Designing a minibinder against the ribonuclease P protein component

An arginine partway along a strongly basic helix marks this site on the ribonuclease P protein component from the Terrabacteria group. Lysines and more arginines surround it, with a small hydrophobic patch at the start of the helix and the N-terminal loop nearby. All structures and binding outcomes described here come from computation, not measurement.

Target sequence: MLEKKNRLLKRKEFSYVFHRGKRFSTKLVVLNYTPTKLPQFRVGFSVSKKIGKAVIRNKVKRRMREIVRSLKNQINDQYNYVFVARAGIEVASYDEIKQSIVYCLEKCGLTKKEPN

Starting binder sequence: NEEEDQRLYAEEEKIMKEAETAILKEMAKGLAKSEEFWLHALSKYEAMLRNVKALLKKAKNPDVREEFEEDIRDIKENIAESKESIAKVRAANQ

The predicted pose of the binder on its target:
């Protein structure tokens, strides 16, 4: 039985996706992505100190992580992803952030095409 | 056990949200310049750390555990920032 394990990127995997991946930018987030040989996607999140104090950055990161978790069955498992927060995300609503993440995935062709 | 995972996620989010809301509200009032604010923030973050660690002990799903471990690292960053801020405020009052 193939179990889903560890959806978060490990440190070296994060660095690889961040530096070597294809990139797509929106107002609130930047998506980096690269192919994976793993059976399921892994994801990482980057929130620069320019966004705010640690409490603000942690809140933003948890929101993005929750959004991706809610979309896990719709996201293409053949890639790993890094989402980078952009300025303004700290005052954006959950739905605005979700729409930005979904837009990135759709525009890059990273959603599952047959979601049965 | 998917229901248990959802309960753990919800309980952890409640812990995080309650503390964050209180701290962010005080910061919006300009209180982050005082030693008293940072001492209170530190106390809240230390309680969050203990509570999330207790939840981690209950979590069996590797995904849940990995998210809680990441949050624990983030809470430790908040603790470090609070301690640094206390030191800065004390130095400014020399």
């Amino acid at each position: 039985m193939l179990e889903k394990k560890n959806r978060l990127l490990k440190r070296k995997e994060f660095s690889y996706v961040f530096h070597r991946g294809k990139r797509f930018s929106t107002k609130l987030v930047v998506l980096n992505y690269t192919p994976t040989k793993l059976p399921q996607f892994r994801v990482g999140f980057s929130v620069s100190k320019k966004i705010g104090k640690a409490v603000i950055r942690n809140k933003v990161k948890r929101r993005m992580r929750e959004i991706v978790r809610s979309l896990k069955n719709q996201i293409n498992d053949q890639y790993n992803y890094v989402f980078v927060a952009r300025a303004g995300i700290e005052v954006a609503s959950y739905d605005e952030i979700k729409q930005s993440i979904v837009y990135c995935l759709e525009k890059c062709g990273l959603t599952k095409k047959e979601p049965n | 056990n998917e229901e248990e995972d959802q309960r753990l996620y919800a309980e952890e989010e409640k812990i995080m949200k309650e503390a964050e809301t209180a701290i962010l509200k005080e910061m919006a009032k300009g209180l982050a310049k005082s030693e008293e604010f940072w001492l209170h923030a530190l106390s809240k973050y230390e309680a969050m750390l203990r509570n999330v660690k207790a939840l981690l002990k209950k979590a069996k799903n590797p995904d849940v555990r990995e998210e809680f471990e990441e949050d624990i690292r983030d809470i430790k960053e908040n603790i470090a920032e609070s301690k640094e801020s206390i030191a800065k405020v004390r130095a400014a009052n020399q």

That arginine is the target's Arg62. The starting binder, a helical protein of 94 residues, meets Arg62 and Val55 with helix 1, while a row of acidic residues on helix 3 faces the target's Arg57, Lys61, Arg65 and Arg69. Each candidate makes one substitution in the running best and is compared with it.

With K33D, in a binder loop, predicted binding is improved. Neither lysine nor aspartate holds a steady contact with the target. Elsewhere, the binder's Glu67 gains packing against the target's Arg69, while hydrogen bonds from binder Asp74 and Asn78 to the target backbone are lost. The contacts offer no clear explanation, though reversing a positive charge may suit so basic a partner. K33D is carried forward.

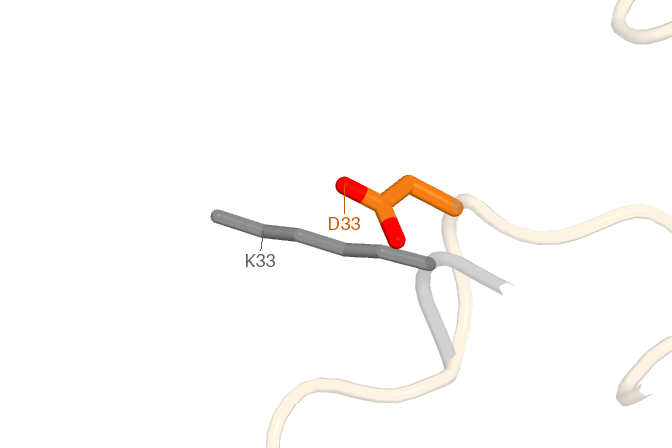
K33D, with the old side chain in gray and the new in orange; target residues, blue in the close-ups, are too distant to appear here. These views use one predicted model apiece and draw its polar contacts as dashes; the text goes by what most predictions agree on, which may be fewer bonds.

E66A, on helix 3, leaves predicted binding essentially unchanged. The glutamate lies against the target's Asn6 and Leu8 and hydrogen-bonds to the backbone of Arg7 and Leu8. Alanine keeps the packing without those bonds, and the binder's Asp63 picks up one to the Arg7 backbone, which may compensate. The running best keeps Glu66.

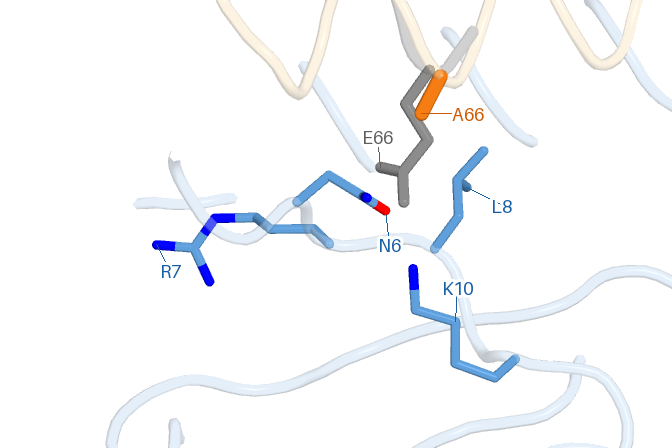
E66A beside the target's Asn6, Arg7, Leu8 and Lys10.

E77D is predicted to destabilize the complex greatly. In the running best this helix 3 position has no steady target contact, and aspartate makes none either. The binder shifts, however, bringing its Asp33, Phe37 and Trp38 to the target's Lys53 and losing the Leu24 contact with target Ile56. Aspartate is a poorer helix former than glutamate, which might matter, but the local contacts leave the cause open.

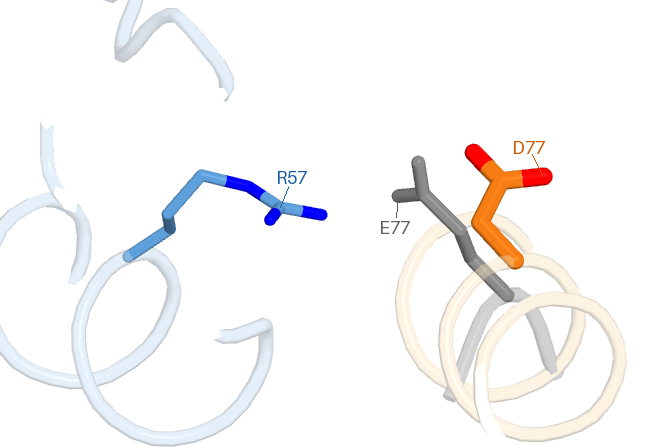
E77D with the target's Arg57.

Predicted binding is sharply reduced by M16S on helix 1. Methionine rests against the target's Arg62, whereas serine hydrogen-bonds to it. The binder's Glu12 gains a salt bridge to that arginine as Glu13 loses one. A long nonpolar side chain can cover the flank of an arginine, and a small hydroxyl appears to be a poor replacement.

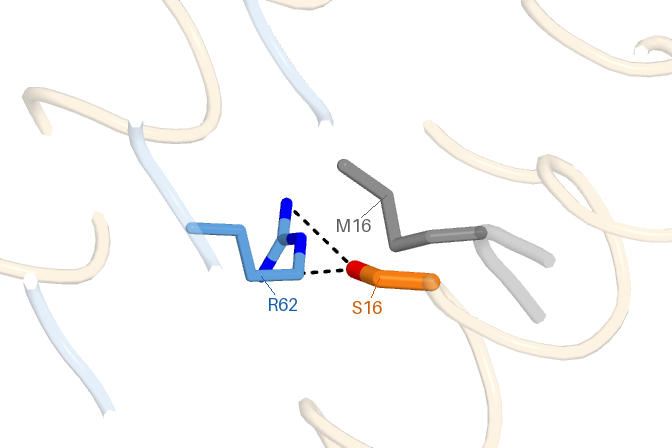
M16S with the target's Arg62.

One turn earlier on helix 1, E13S greatly reduces predicted binding. In the running best, the glutamate forms a salt bridge with the target's Arg62. Short, neutral serine has no lasting contact, and the binder's Glu66 also loses its hydrogen bond to the target's Leu8 backbone. Removing a charge partner of Arg62 plausibly contributes.

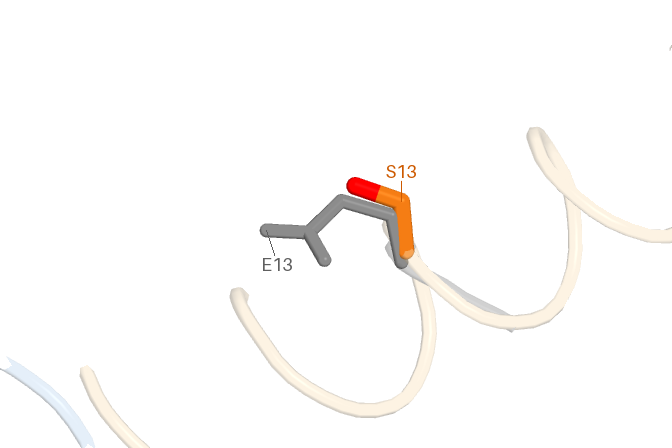
E13S, with the old binder laid onto the new pose and no target residue near enough to draw.

The helix 2 substitution W38Y is predicted to be strongly destabilizing. Tryptophan has no steady target contact, and tyrosine only grazes the target's Lys53. Helix 1 contacts rearrange, with losses at target Ile56, Arg62 and Arg69. The larger ring may support the binder's own fold, although the interface contacts cannot establish that.

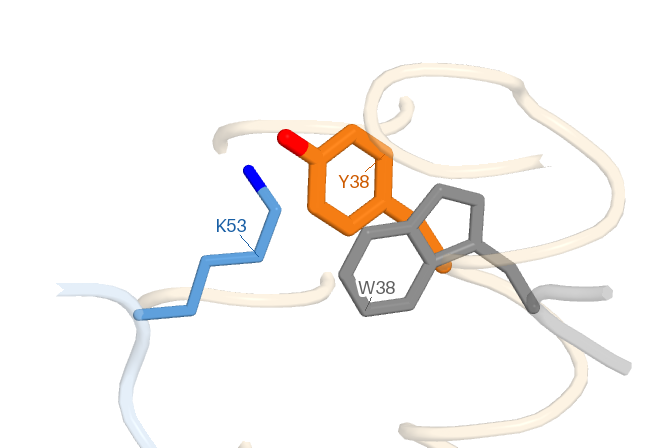
W38Y with the target's Lys53.

For N78Q, on helix 3, predicted binding is much reduced. Asparagine hydrogen-bonds to the target's Asn58, and glutamine keeps that bond while adding packing on Ala54 and Asn58. Along the same helix, though, the binder's Glu67, Glu70 and Asp74 each lose a packing contact. The extra methylene may hold helix 3 away from its closest fit.

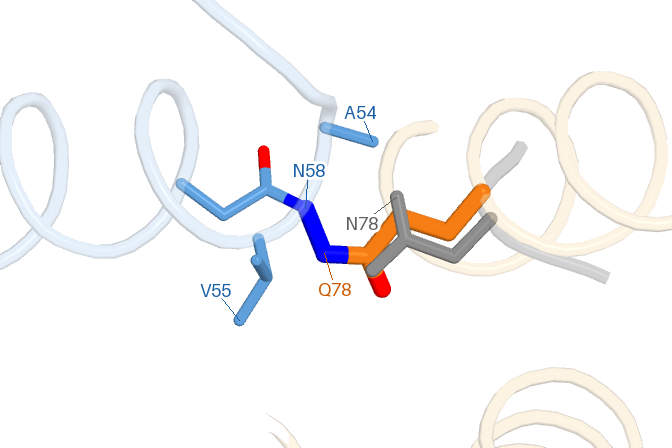
N78Q with the target's Ala54, Val55 and Asn58.

D74T brings a large reduction in predicted binding. This helix 3 aspartate sits against the target's Asn58 and forms a salt bridge with Lys61. Threonine retains only the Asn58 contact, and the binder's Glu70 stops packing against Lys61 as well. The charge pair is probably what is missed, though a beta-branched residue is also less comfortable in a helix.

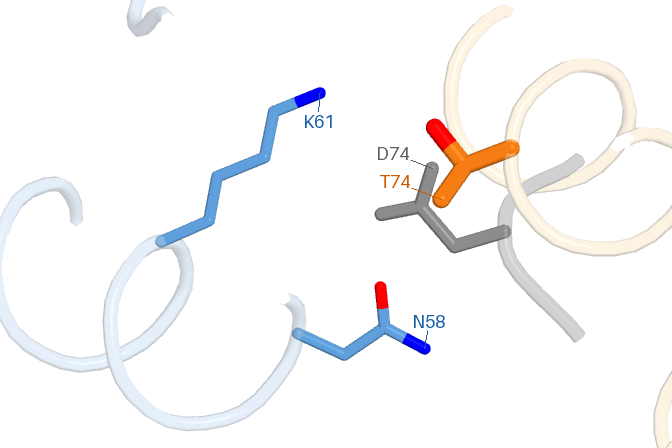
D74T with the target's Asn58 and Lys61.

D71R, also on helix 3, is predicted to destabilize the complex severely. Aspartate lies against the target's Arg62 and pairs with Arg65, while arginine puts a positive charge beside Arg65. Salt bridges from binder Glu13 to target Arg62 and from binder Glu67 to target Arg69 disappear too. Repulsion here seems to unsettle the surrounding charge network.

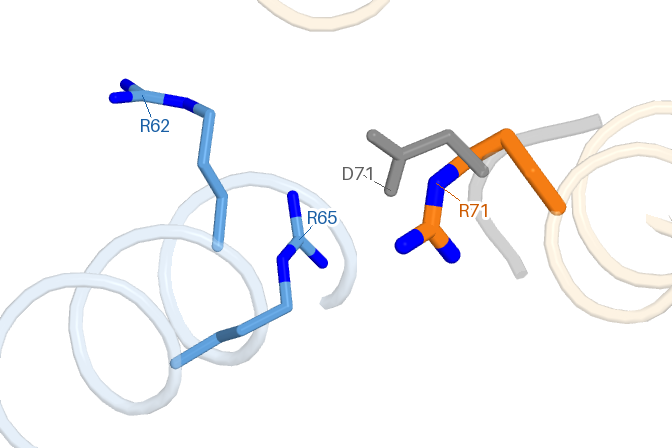
D71R with the target's Arg62 and Arg65.

With E67R, predicted binding is reduced by a wide margin. The helix 3 glutamate packs against the target's Arg65 and Arg69 and forms salt bridges with both. Arginine can make neither bridge, and in a shifted pose it rests on the target's Met1 instead. Losing an acid that serves two arginines is the likely cause.

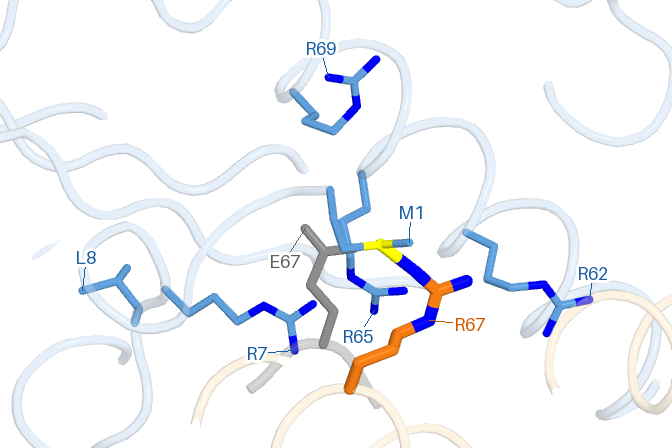
E67R with the target's Met1, Arg7, Leu8, Arg62, Arg65 and Arg69.

P62W leaves predicted binding about the same. The proline, at the start of helix 3, touches the target's Lys5, whereas tryptophan merely brushes Asn6. The big ring finds little to bury itself against, suggesting a tolerant edge of the interface. Proline stays in the running best.

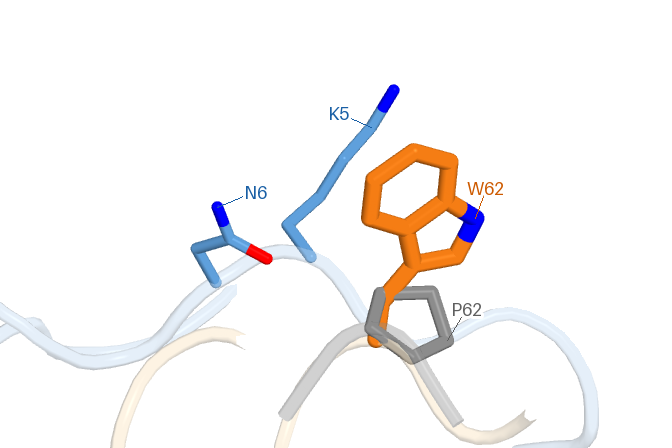
P62W with the target's Lys5 and Asn6.

Predicted binding is effectively unchanged by E66D. The shorter acid still lies against the target's Asn6 and Leu8 but gives up the hydrogen bonds to the Arg7 and Leu8 backbone. As with alanine, their loss has no evident cost, so they seem dispensable. The substitution is not adopted.

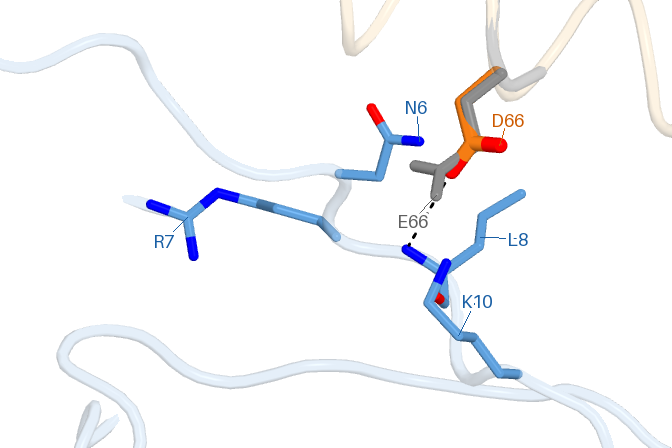
E66D beside the target's Asn6, Arg7, Leu8 and Lys10.

E20K, on helix 1, reduces predicted binding drastically. The glutamate packs on the target's Val55 and forms a salt bridge with Arg62. The lysine variant cannot be placed reliably on the target, so its contacts are unknown. Repulsion from Arg62 and its basic neighbors is a reasonable inference.

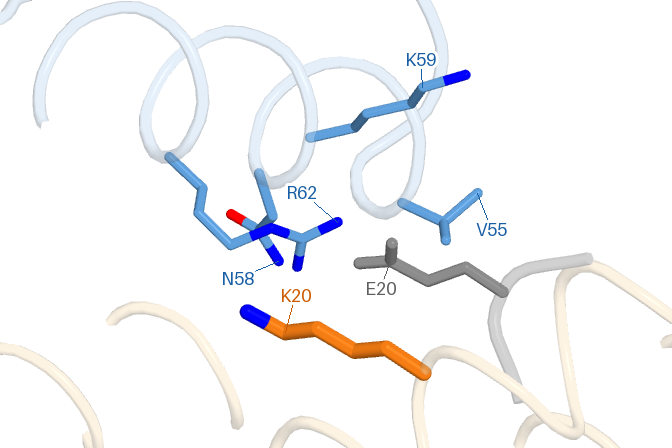
E20K with the target's Val55, Asn58, Lys59 and Arg62.

Y9A, early in helix 1, has a roughly neutral effect on predicted binding. Tyrosine leans on the target's Arg69, while alanine makes only a glancing contact with Lys5. The binder's Lys17 gains a salt bridge to the target's Glu66, and binder Glu13 loses its bridge to Arg62. The ring appears optional, and that lost bridge alone may not explain the E13S result. The running best retains Tyr9.

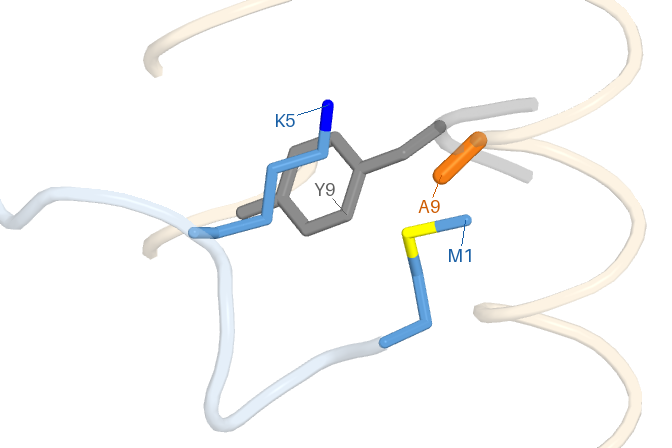
Y9A with the target's Met1 and Lys5, the old binder laid onto the new pose.

E67I is predicted to destabilize the complex heavily. The salt bridges to the target's Arg65 and Arg69 vanish, the pose moves, and isoleucine settles against Lys4 and Arg7. The binder's Glu13 and Met16 also lose hold of target Arg62. Since a neutral residue is very costly too, the missing carboxylate accounts for both substitutions here better than repulsion alone.

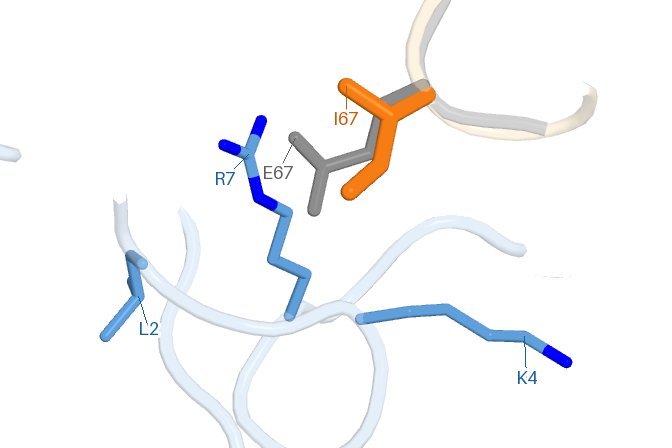
E67I with the target's Leu2, Lys4 and Arg7, the old binder laid onto the new pose.

With E81S, farther along helix 3, predicted binding is improved. In the running best the glutamate only skims the target's Lys53, Ala54 and Arg57. Serine has no steady contact, while the binder's Glu20 gains packing against target Lys59. Trimming a long, weakly engaged side chain may let the binder settle, though the contacts are thin evidence. E81S joins K33D in the running best.

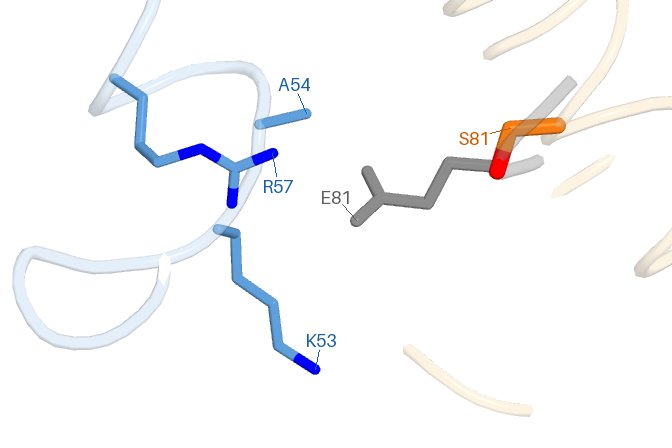
E81S with the target's Lys53, Ala54 and Arg57.

E67R, now made with Ser81 in place, greatly reduces predicted binding. The salt bridges to the target's Arg65 and Arg69 give way to like charges at close range, and the new arginine touches Asn6 in a displaced pose. The preference for glutamate appears to hold in both backgrounds.

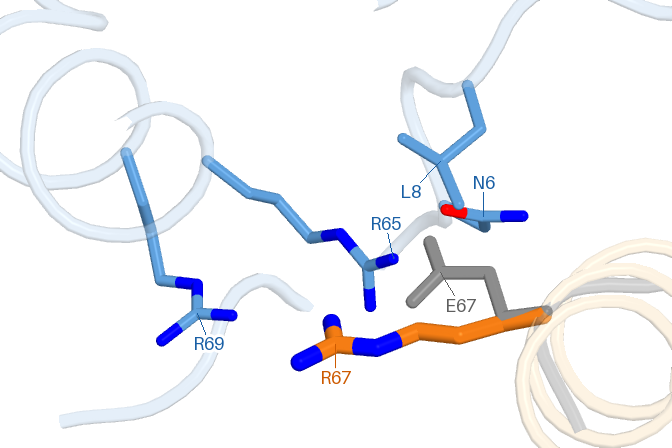
E67R with the target's Asn6, Leu8, Arg65 and Arg69, the old binder laid onto the new pose.

Under E66Q, predicted binding is practically unchanged. Glutamine reproduces the packing on the target's Asn6 and Leu8 and both backbone hydrogen bonds, and the binder's Asp63 adds bonds to the backbone of Asn6 and Arg7. Neither charge nor extra hydrogen bonding seems decisive along this loop. Glu66 remains.

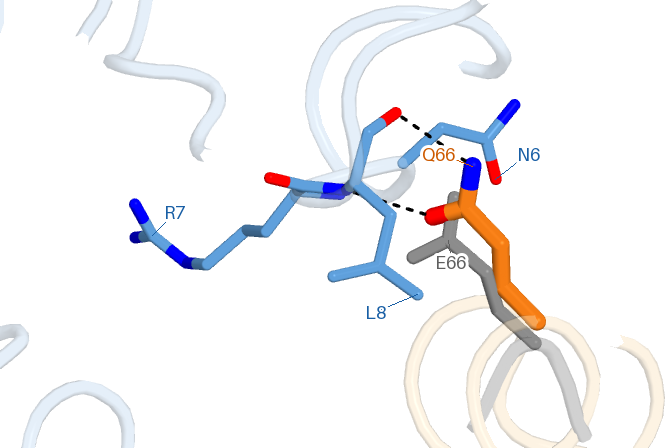
E66Q beside the target's Asn6, Arg7 and Leu8.

Y45W, on helix 2, is predicted to destabilize the complex. Tyrosine just reaches the target's Val55, and tryptophan packs against it more fully, but the binder's Glu20 loses its contact with target Lys59. The bulkier ring may crowd the seating of helix 1. Tyrosine is kept.

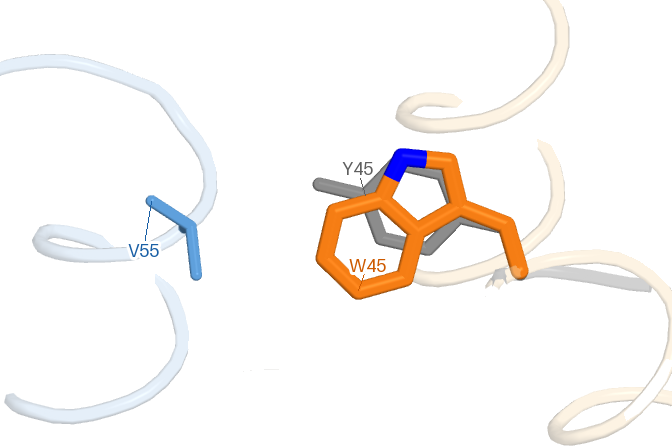
Y45W with the target's Val55.

The best design overall is K33D+E81S. Its predicted binding is greatly improved over the start, and its interface is modelled with confidence.

Final binder sequence: NEEEDQRLYAEEEKIMKEAETAILKEMAKGLADSEEFWLHALSKYEAMLRNVKALLKKAKNPDVREEFEEDIRDIKENIASSKESIAKVRAANQ

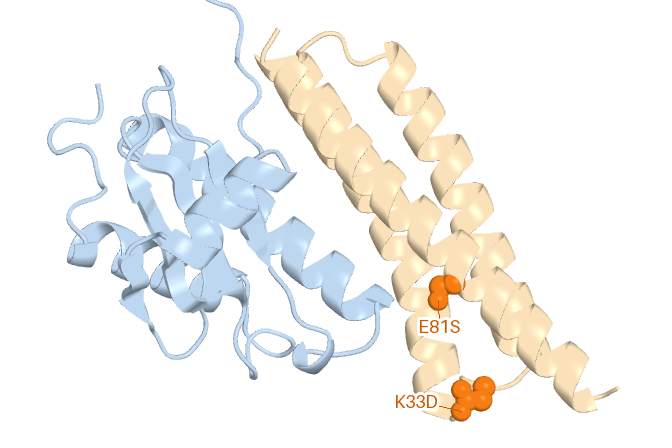
The final complex, with the target in pale blue, the binder in pale orange and the side chains changed by K33D+E81S as orange spheres.

Against this target, the predictions favor acidic side chains matched to the basic helix. On the binder, Glu13 and Glu20 pair with the target's Arg62, Glu67 with Arg65 and Arg69, Asp71 with Arg65, and Asp74 with Lys61. They also favor a long nonpolar residue at binder position 16, against Arg62, and a short amide at 78, facing Asn58. The binder's Glu70 bridges target Lys61 and Arg65, and its Leu24 and Met27 cover the patch around Val55, though these three were never varied.

Away from those contacts, the predictions prefer aspartate to lysine at binder position 33 and serine to glutamate at 81, and they tolerate the substitutions tried at 9, 62 and 66. They argue against neutralizing or reversing the paired acids, enlarging the binder's Tyr45 or Asn78, and assuming that binder residues such as Trp38 and Glu77 are free to change because they lack steady target contacts.